The surface we looked at belongs to an Rrf2 family transcriptional regulator. The binder covered a patch of short helical stretches and neighbouring loops, where acidic and basic side chains lay among a few nonpolar ones.

The target sequence was: MFSLTTQYAIRAVVLLAYEDNGAALGNAVLAERAQIPPAYLSKVLQGLVRSRIVESRRGVGGGFRLVQSPEEITLLDVVNAVEPIPRIQGCPLKLESHRGRLCSVHARLDKAMAQVEEVLSGATIAELLRERTRPRPLLETIPFLERSES

The starting design, a 94-residue minibinder, was: MKEEELERIFEEILERAREYYEKYGEKHMYYRVRNYRYRIKRAKEKGKSFEELRKLYLRMIRELIAILKHNKAEGKEEAVEFLERMERIVEELQ

Computed backbone of the complex, before any changes:
Amino acid sequence: MFSLTTQYAIRAVVLLAYEDNGAALGNAVLAERAQIPPAYLSKVLQGLVRSRIVESRRGVGGGFRLVQSPEEITLLDVVNAVEPIPRIQGCPLKLESHRGRLCSVHARLDKAMAQVEEVLSGATIAELLRERTRPRPLLETIPFLERSES
Amino acid sequence: MKEEELERIFEEILERAREYYEKYGEKHMYYRVRNYRYRIKRAKEKGKSFEELRKLYLRMIRELIAILKHNKAEGKEEAVEFLERMERIVEELQ
Repeated sequence: MFSLTTQYAIRAVVLLAYEDNGAALGNAVLAERAQIPPAYLSKVLQGLVRSRIVESRRGVGGGFRLVQSPEEITLLDVVNAVEPIPRIQGCPLKLESHRGRLCSVHARLDKAMAQVEEVLSGATIAELLRERTRPRPLLETIPFLERSES
Repeated sequence: MKEEELERIFEEILERAREYYEKYGEKHMYYRVRNYRYRIKRAKEKGKSFEELRKLYLRMIRELIAILKHNKAEGKEEAVEFLERMERIVEELQ
């Protein structure tokens, strides 16, 4: 369904969203805490930076942090930053009988892709992290967010 | 109607973003506009006021400008000028 690159991009954004005050995280911390193999990390971060979801900071204390508030980032934003969901715009075979229109098969495939986009656009990262009817993403990899019972 | 004017502005921005992507390969602006289509749709479904919709449009436009400037996209000067015109029009809608 979704590639590993896409899944790792979502993990990176979620991890960064847990950081209070938008603190930057270095490559090693991102890879370790989000369990992102180094082979994928460069591509993930490139897409997120070029889409202006994440910014890179240089120097001591540098790394990566969110440019946008988690209240403003949807899953669709993250997915499209690294591997956009393809859409079908006209007959790919350019058949004369289609006259530039989508045939019934491609029309249904495009509709399915549009429905995926709609679902992924349905909630911001912040809303997903506040849901109480489902496990919180990556919580056990973020020690400072572990629940305090006392 | 002022809401019809916002819709016209959206479609113009979307078309320009698509043309820019086709010409220069700048995908991030195009996909950001497409993502905002869903955000705008949901805002309308929730009964957001015209002022709230106007602010959402301004946020979109400003994000698009930031993408173009950050990526140092080829041909960005014309695209930024177009978006700045759209921003001013949206700011002045009542």

Nobody measured binding here; every structure and every outcome came from a computational prediction.

The binder's second helix lay across the target's Asp77, Asn80, Glu117 and Glu118, while its third reached the target's Val49 to Arg52 and Glu72. A script chose the substitutions, and each mutant was built on the best design so far.

We began with Y30W+Y38R+R59E+E63D, which produced far looser predicted binding than the starting design. The model could not place this mutant reliably, so we had only the old contacts to go on. The binder's Tyr38 had rested against the target's Leu76, Glu117, Glu118 and Ser121, and its Arg59 had paired with the target's Glu72. Losing the ring and reversing that charge were both plausible costs.

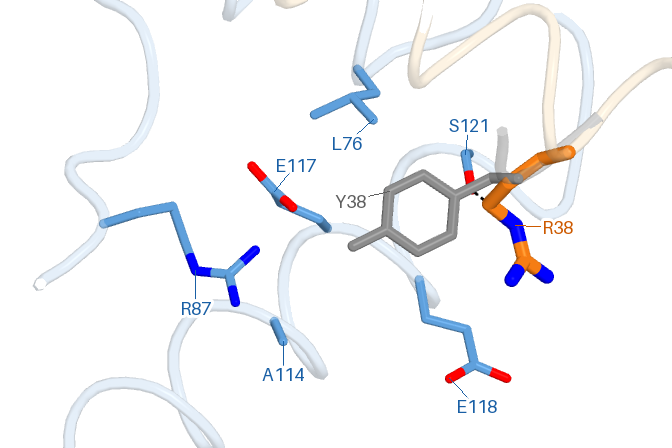
Y38R near the target's Leu76, Glu117 and Glu118, with the old side chain gray, the new one orange and target residues blue. The close-ups each come from a single predicted structure, whose polar contacts are dashed; only those that persist from model to model count as bonds in the text.

With Y31H+R32E+N35H+I67V, the binder was expected to bind much less tightly, and no dependable complex emerged. Its Asn35 had hydrogen-bonded to the target's Asp77 and Asn80, and its Tyr31 had lain against the target's Asn80 and Pro84. Histidine may have been too bulky at 35, and glutamate at 32 brought negative charge toward an already acidic area.

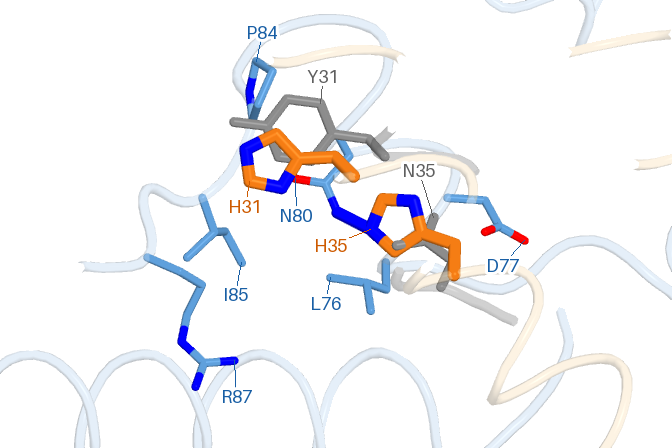
N35H and Y31H beside the target's Asp77, Asn80 and Pro84.

Relative to the starting design, H28S+R32H+R34D+R42Y made the predicted interaction far weaker, again leaving the placement uncertain. The binder gave up arginines that had bonded to the target's Ser51 backbone, Glu117 and Ser121, along with the ring at 28. Aspartate at 34 would probably have repelled the target's Glu117.

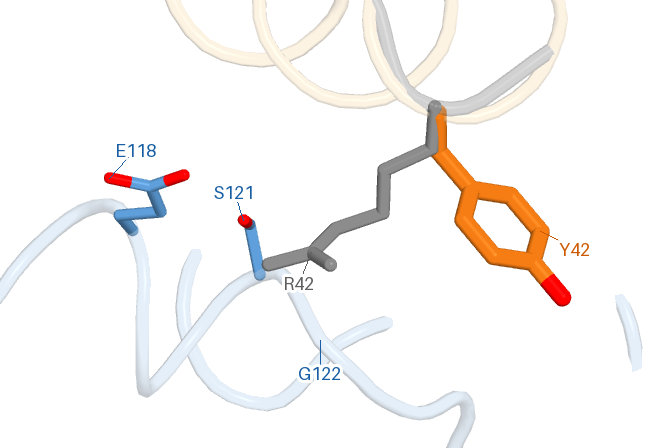
R42Y, laid onto the earlier design's pose, near the target's Glu118, Ser121 and Gly122.

K27R+Y31Q+Y38W+N71I was predicted to make the binder stick much less tightly, with no trustworthy arrangement to inspect. Tryptophan kept an aromatic ring at binder position 38 but lacked the hydroxyl, and isoleucine could not repeat the hydrogen bond from the binder's Asn71 to the target's Arg50 backbone. Either could have mattered.

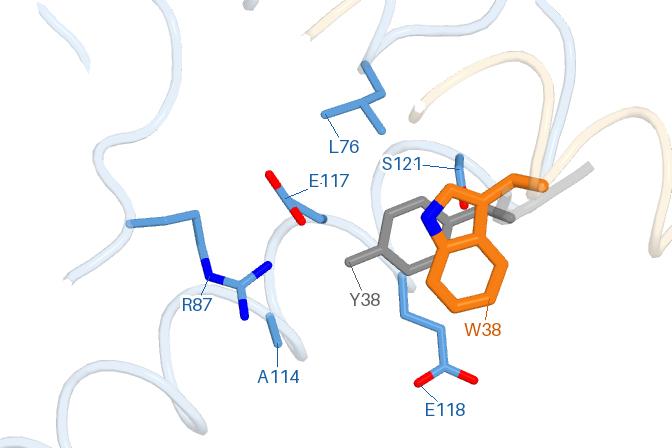
Y38W among the target's Leu76, Glu117, Glu118 and Ser121.

Carrying R18Q+E63H, the design was probably a stronger binder than the starting one. Binder position 18 made no steady contact before or after. At 63, glutamate had only grazed the target's Gln68, whereas histidine settled against it. The binder's Arg32 also gained a hydrogen bond to that glutamine, and its Ile67 reached the target's Ser51. Removing an acid near the target's Glu72 may have helped too. Both substitutions were carried forward.

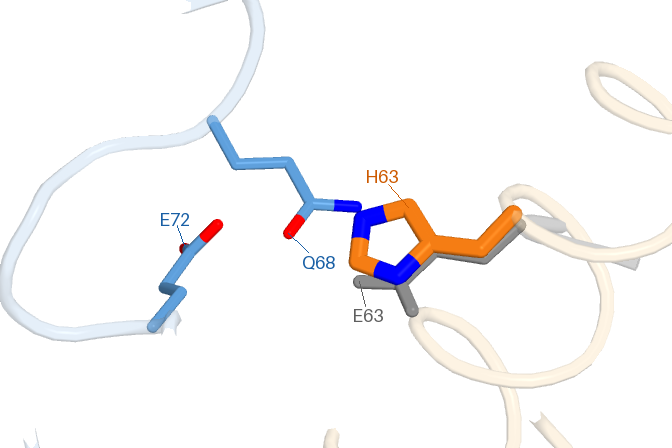
E63H beside the target's Gln68 and Glu72.

R59K+H63N+I67D+H70E probably impaired binding severely compared with this new best design, and the model found no convincing way to dock it. The binder's Ile67 and His70 had together covered the target's Val49, Ser51 and Arg52. Acids might seem good partners for an arginine, but this stretch perhaps needed the broader cover of an aliphatic group and a ring.

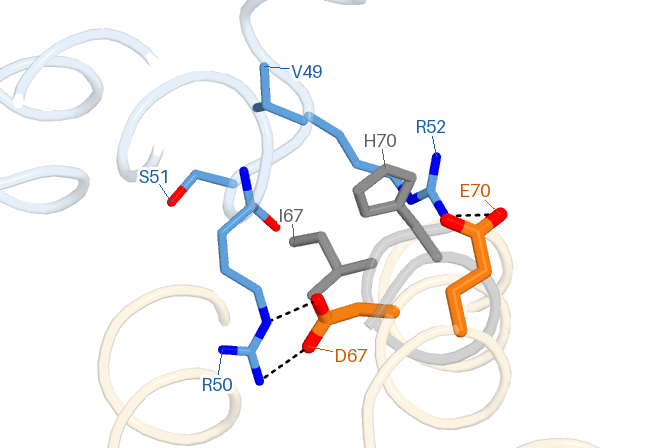
I67D and H70E facing the target's Val49 to Arg52.

N35V+Y38F+R39A+R42I produced much looser binding in the prediction. The binder's Val35 and Phe38 still sat against the target's Leu76, but the hydrogen bonds from those positions to the target's Asp77, Asn80 and Glu117 were gone. Its Ala39 no longer reached the target's Glu72, and its Ile42 only brushed the target's Ser121. Nonpolar contact apparently could not replace this polar network.

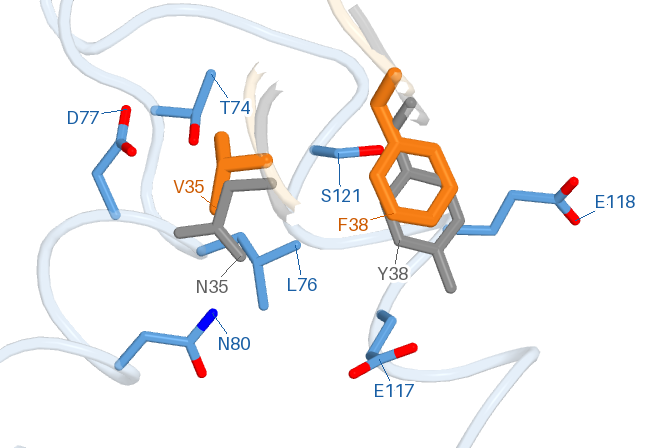
Y38F and N35V near the target's Leu76, Asp77, Asn80 and Glu117.

With K27E+Y30S+R32K+R34A, the binder was expected to hold on far less tightly. Its Lys32 kept the salt bridge that arginine had been making to the target's Asp77, though not the hydrogen bond to the target's Gln68. Its Ala34 lost the salt bridge to the target's Glu117, and light touches from 27 and 30 vanished. The lost bridge was a reasonable suspect, but it was not tested alone.

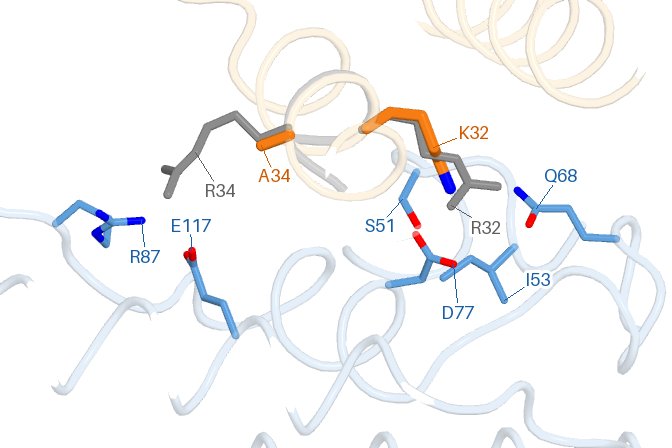
R32K and R34A with the target's Gln68, Asp77, Arg87 and Glu117.

Relative to the best design so far, N35S+K41E+H63F+I67L left the predicted interaction about as strong as before. The binder's Ser35 kept a hydrogen bond to the target's Asp77, and its Leu67 covered the target's Ser51 and Arg52 as isoleucine had. Its Glu41 gave up a salt bridge to the target's Glu118, while its Phe63 added contact with the target's Arg52. Gains and losses may have cancelled, and nothing was carried forward.

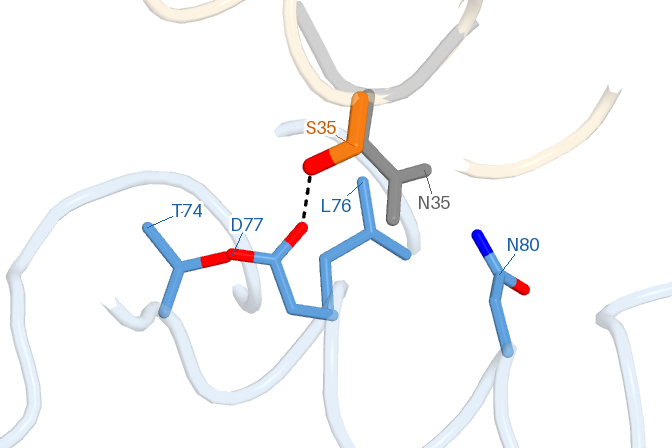
N35S near the target's Leu76, Asp77 and Asn80.

Y31I+R34H+R39M+H70F made the modelled binder stick much less tightly. Its Ile31 preserved the old contacts, but its His34 offered the target's Glu117 a hydrogen bond in place of a salt bridge. Its Met39 lost the bond to the target's Glu72 backbone, and its Phe70 lay against the target's Arg52 without histidine's hydrogen bond. Several polar losses probably added up.

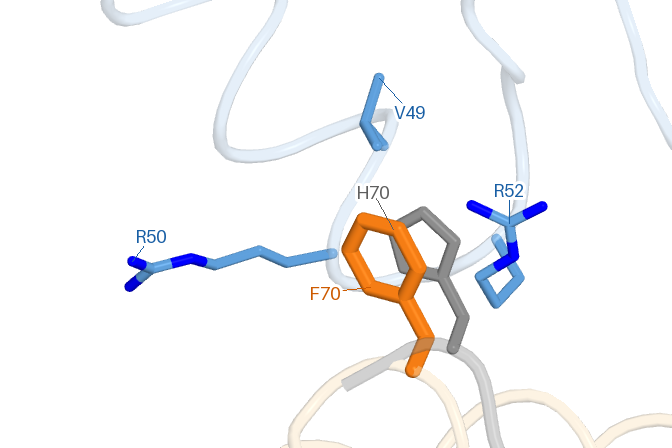
H70F against the target's Val49, Arg50 and Arg52.

Carrying Y31P+R32V, the design was probably a weaker binder than the best so far. Its Pro31 still touched the target's Asn80 and Pro84, but its Val32 reached neither the target's Gln68 nor its Asp77. Neighbouring contacts shifted, some gained and some lost. The missing charge could explain the decline, as could proline's tendency to disturb a helix.

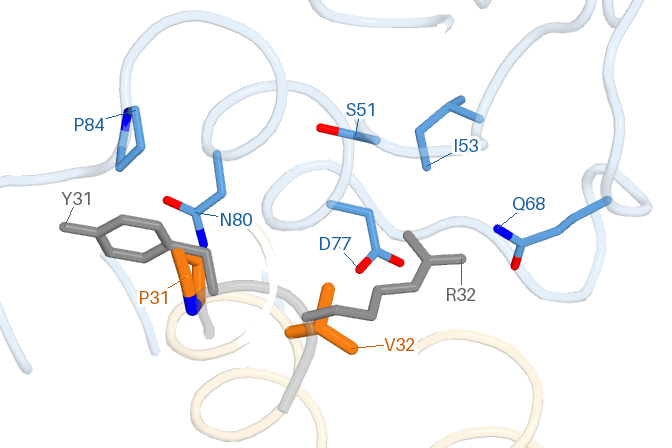
Y31P and R32V near the target's Gln68, Asp77, Asn80 and Pro84.

Y31N+N35V+I67D+N71Y probably impaired binding greatly, and the binder's position could not be trusted. Valine again removed the side chain's hydrogen bonding to the target's Asp77, and aspartate again replaced the nonpolar group lying on the target's Ser51 and Arg52. With binder positions 31 and 71 also changed, the blame could not be assigned.

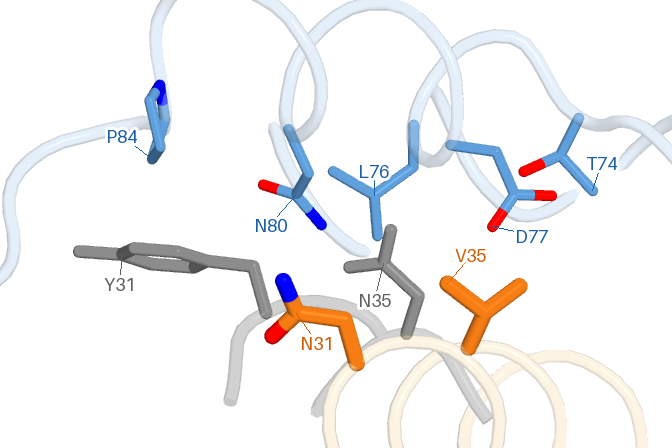
N35V and Y31N beside the target's Asp77, Asn80 and Pro84.

H28F+R32K+A66D+H70Y produced tighter predicted binding than the best design so far. Where alanine had hardly reached the target's Arg52, the binder's Asp66 formed a salt bridge. Its Tyr70 lost histidine's hydrogen bond but extended across the target's Arg50, to which its Asn71 gained a further hydrogen bond. Its Phe28 stayed on the target's Arg50 and Ser51, and its Lys32 bonded to the target's Gln68, though no longer to Asp77. Closer engagement of the target's arginines was the likely benefit, and the whole set was kept.

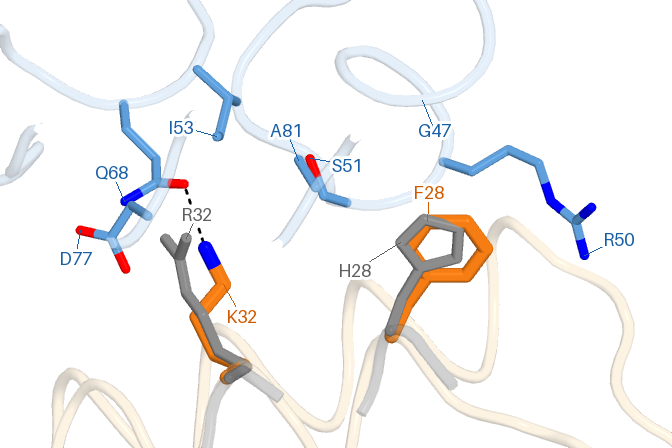
H28F and R32K near the target's Arg50, Ser51, Gln68 and Asp77.

With Y38F+I67T, the binder was expected to bind far less tightly than that design. Its Phe38 kept the ring contacts but lost the hydrogen bond to the target's Glu117. Its smaller, more polar Thr67 merely skimmed the target's Ser51 and Arg52, and its Lys32 let go of the target's Gln68. Two modest chemical changes seemed costly together, though their shares were unknown.

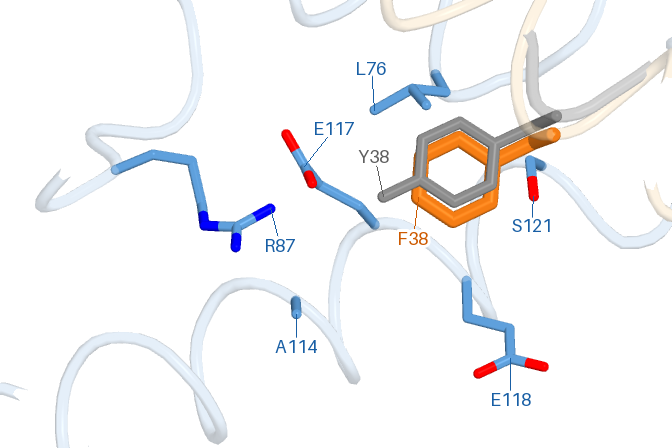
Y38F among the target's Leu76, Glu117, Glu118 and Ser121.

Relative to the best design so far, R34N+Y70F made the computed interaction weaker. The binder's Asn34 avoided the like charge of the target's Arg87, but exchanged the salt bridge to the target's Glu117 for a hydrogen bond. Its Phe70 lost contact with the target's Arg50. The bridge may have been worth the nearby repulsion, although the missing hydroxyl at 70 could also have been responsible.

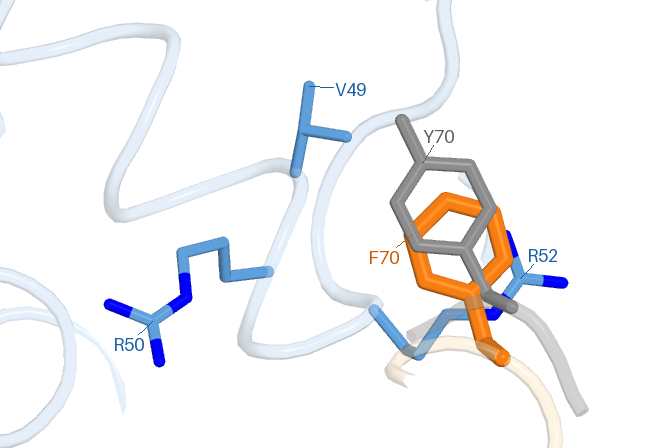
Y70F beside the target's Val49, Arg50 and Arg52.

Put simply, N35S+E45R+R59S+L68V was predicted to make the binder stick more tightly. At binder position 45, glutamate had made no steady contact, whereas arginine formed a salt bridge with the target's Glu118. The binder's Ser59 replaced a salt bridge to the target's Glu72 with a hydrogen bond, and its His63 bonded there too. Its Ser35 held the target's Asp77, which its Lys32 regained, while its Val68 stayed out of contact. Since serine at 35 had earlier appeared in a neutral mutant, the new charge pair was a likelier contributor. All were carried forward.

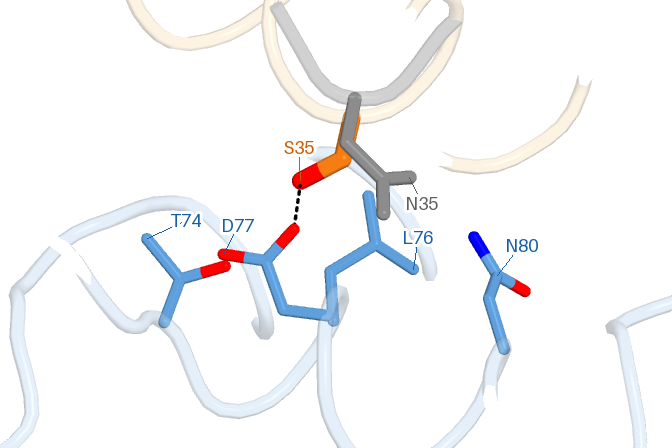
N35S with the target's Thr74, Leu76, Asp77 and Asn80.

Carrying F28N+S35Y+S59Y+N71D, the design was probably a much weaker binder than the best so far, and no reliable complex was found. Tyrosines may have crowded the sites where the binder's serines had bonded to the target's Asp77 and Glu72. The binder also lost its ring at 28, and aspartate at 71 could not donate a hydrogen bond to the target's Arg50 backbone.

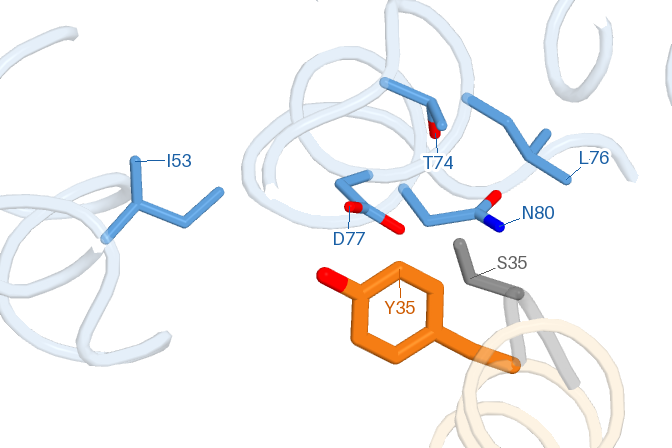
S35Y near the target's Leu76, Asp77 and Asn80.

The best design overall therefore combined R18Q+H28F+R32K+N35S+E45R+R59S+E63H+A66D+L68V+H70Y. It had a confidently modelled interface and was predicted to bind far better than the start.

Its sequence was: MKEEELERIFEEILERAQEYYEKYGEKFMYYKVRSYRYRIKRAKRKGKSFEELRKLYLSMIRHLIDIVKYNKAEGKEEAVEFLERMERIVEELQ

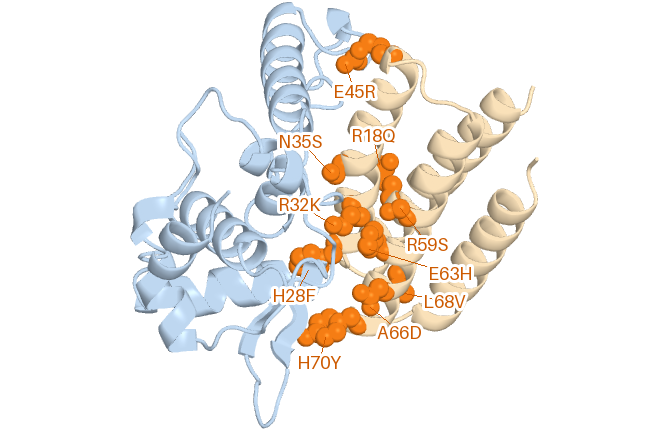
The whole final complex, with the target pale blue, the binder pale orange and side chains that differ from the start as orange spheres.

So what did this target want? Substitutions always came in groups, so each preference was an inference. Along the binder's second helix, the predictions favored positive charges facing the target's acids: lysine or arginine at 32 for Asp77, and arginine at 34 for Glu117 and at 45 for Glu118. They favored keeping Arg39 and Arg42, a small hydrogen-bonding residue at 35, and tyrosines at 31 and 38, the latter supplying both a ring and a hydroxyl.

Around the target's Val49 to Arg52, the predictions favored a ring at binder position 28, aspartate at 66, isoleucine or leucine at 67, tyrosine at 70 and asparagine at 71. The binder's His63 and Ser59 suited the target's Gln68 and Glu72. The changes to avoid, on these predictions, were acids at binder positions 32, 34 and 59, bulky or nonpolar groups at 35, smaller or polar groups at 67, and any replacement of Tyr38, even by phenylalanine.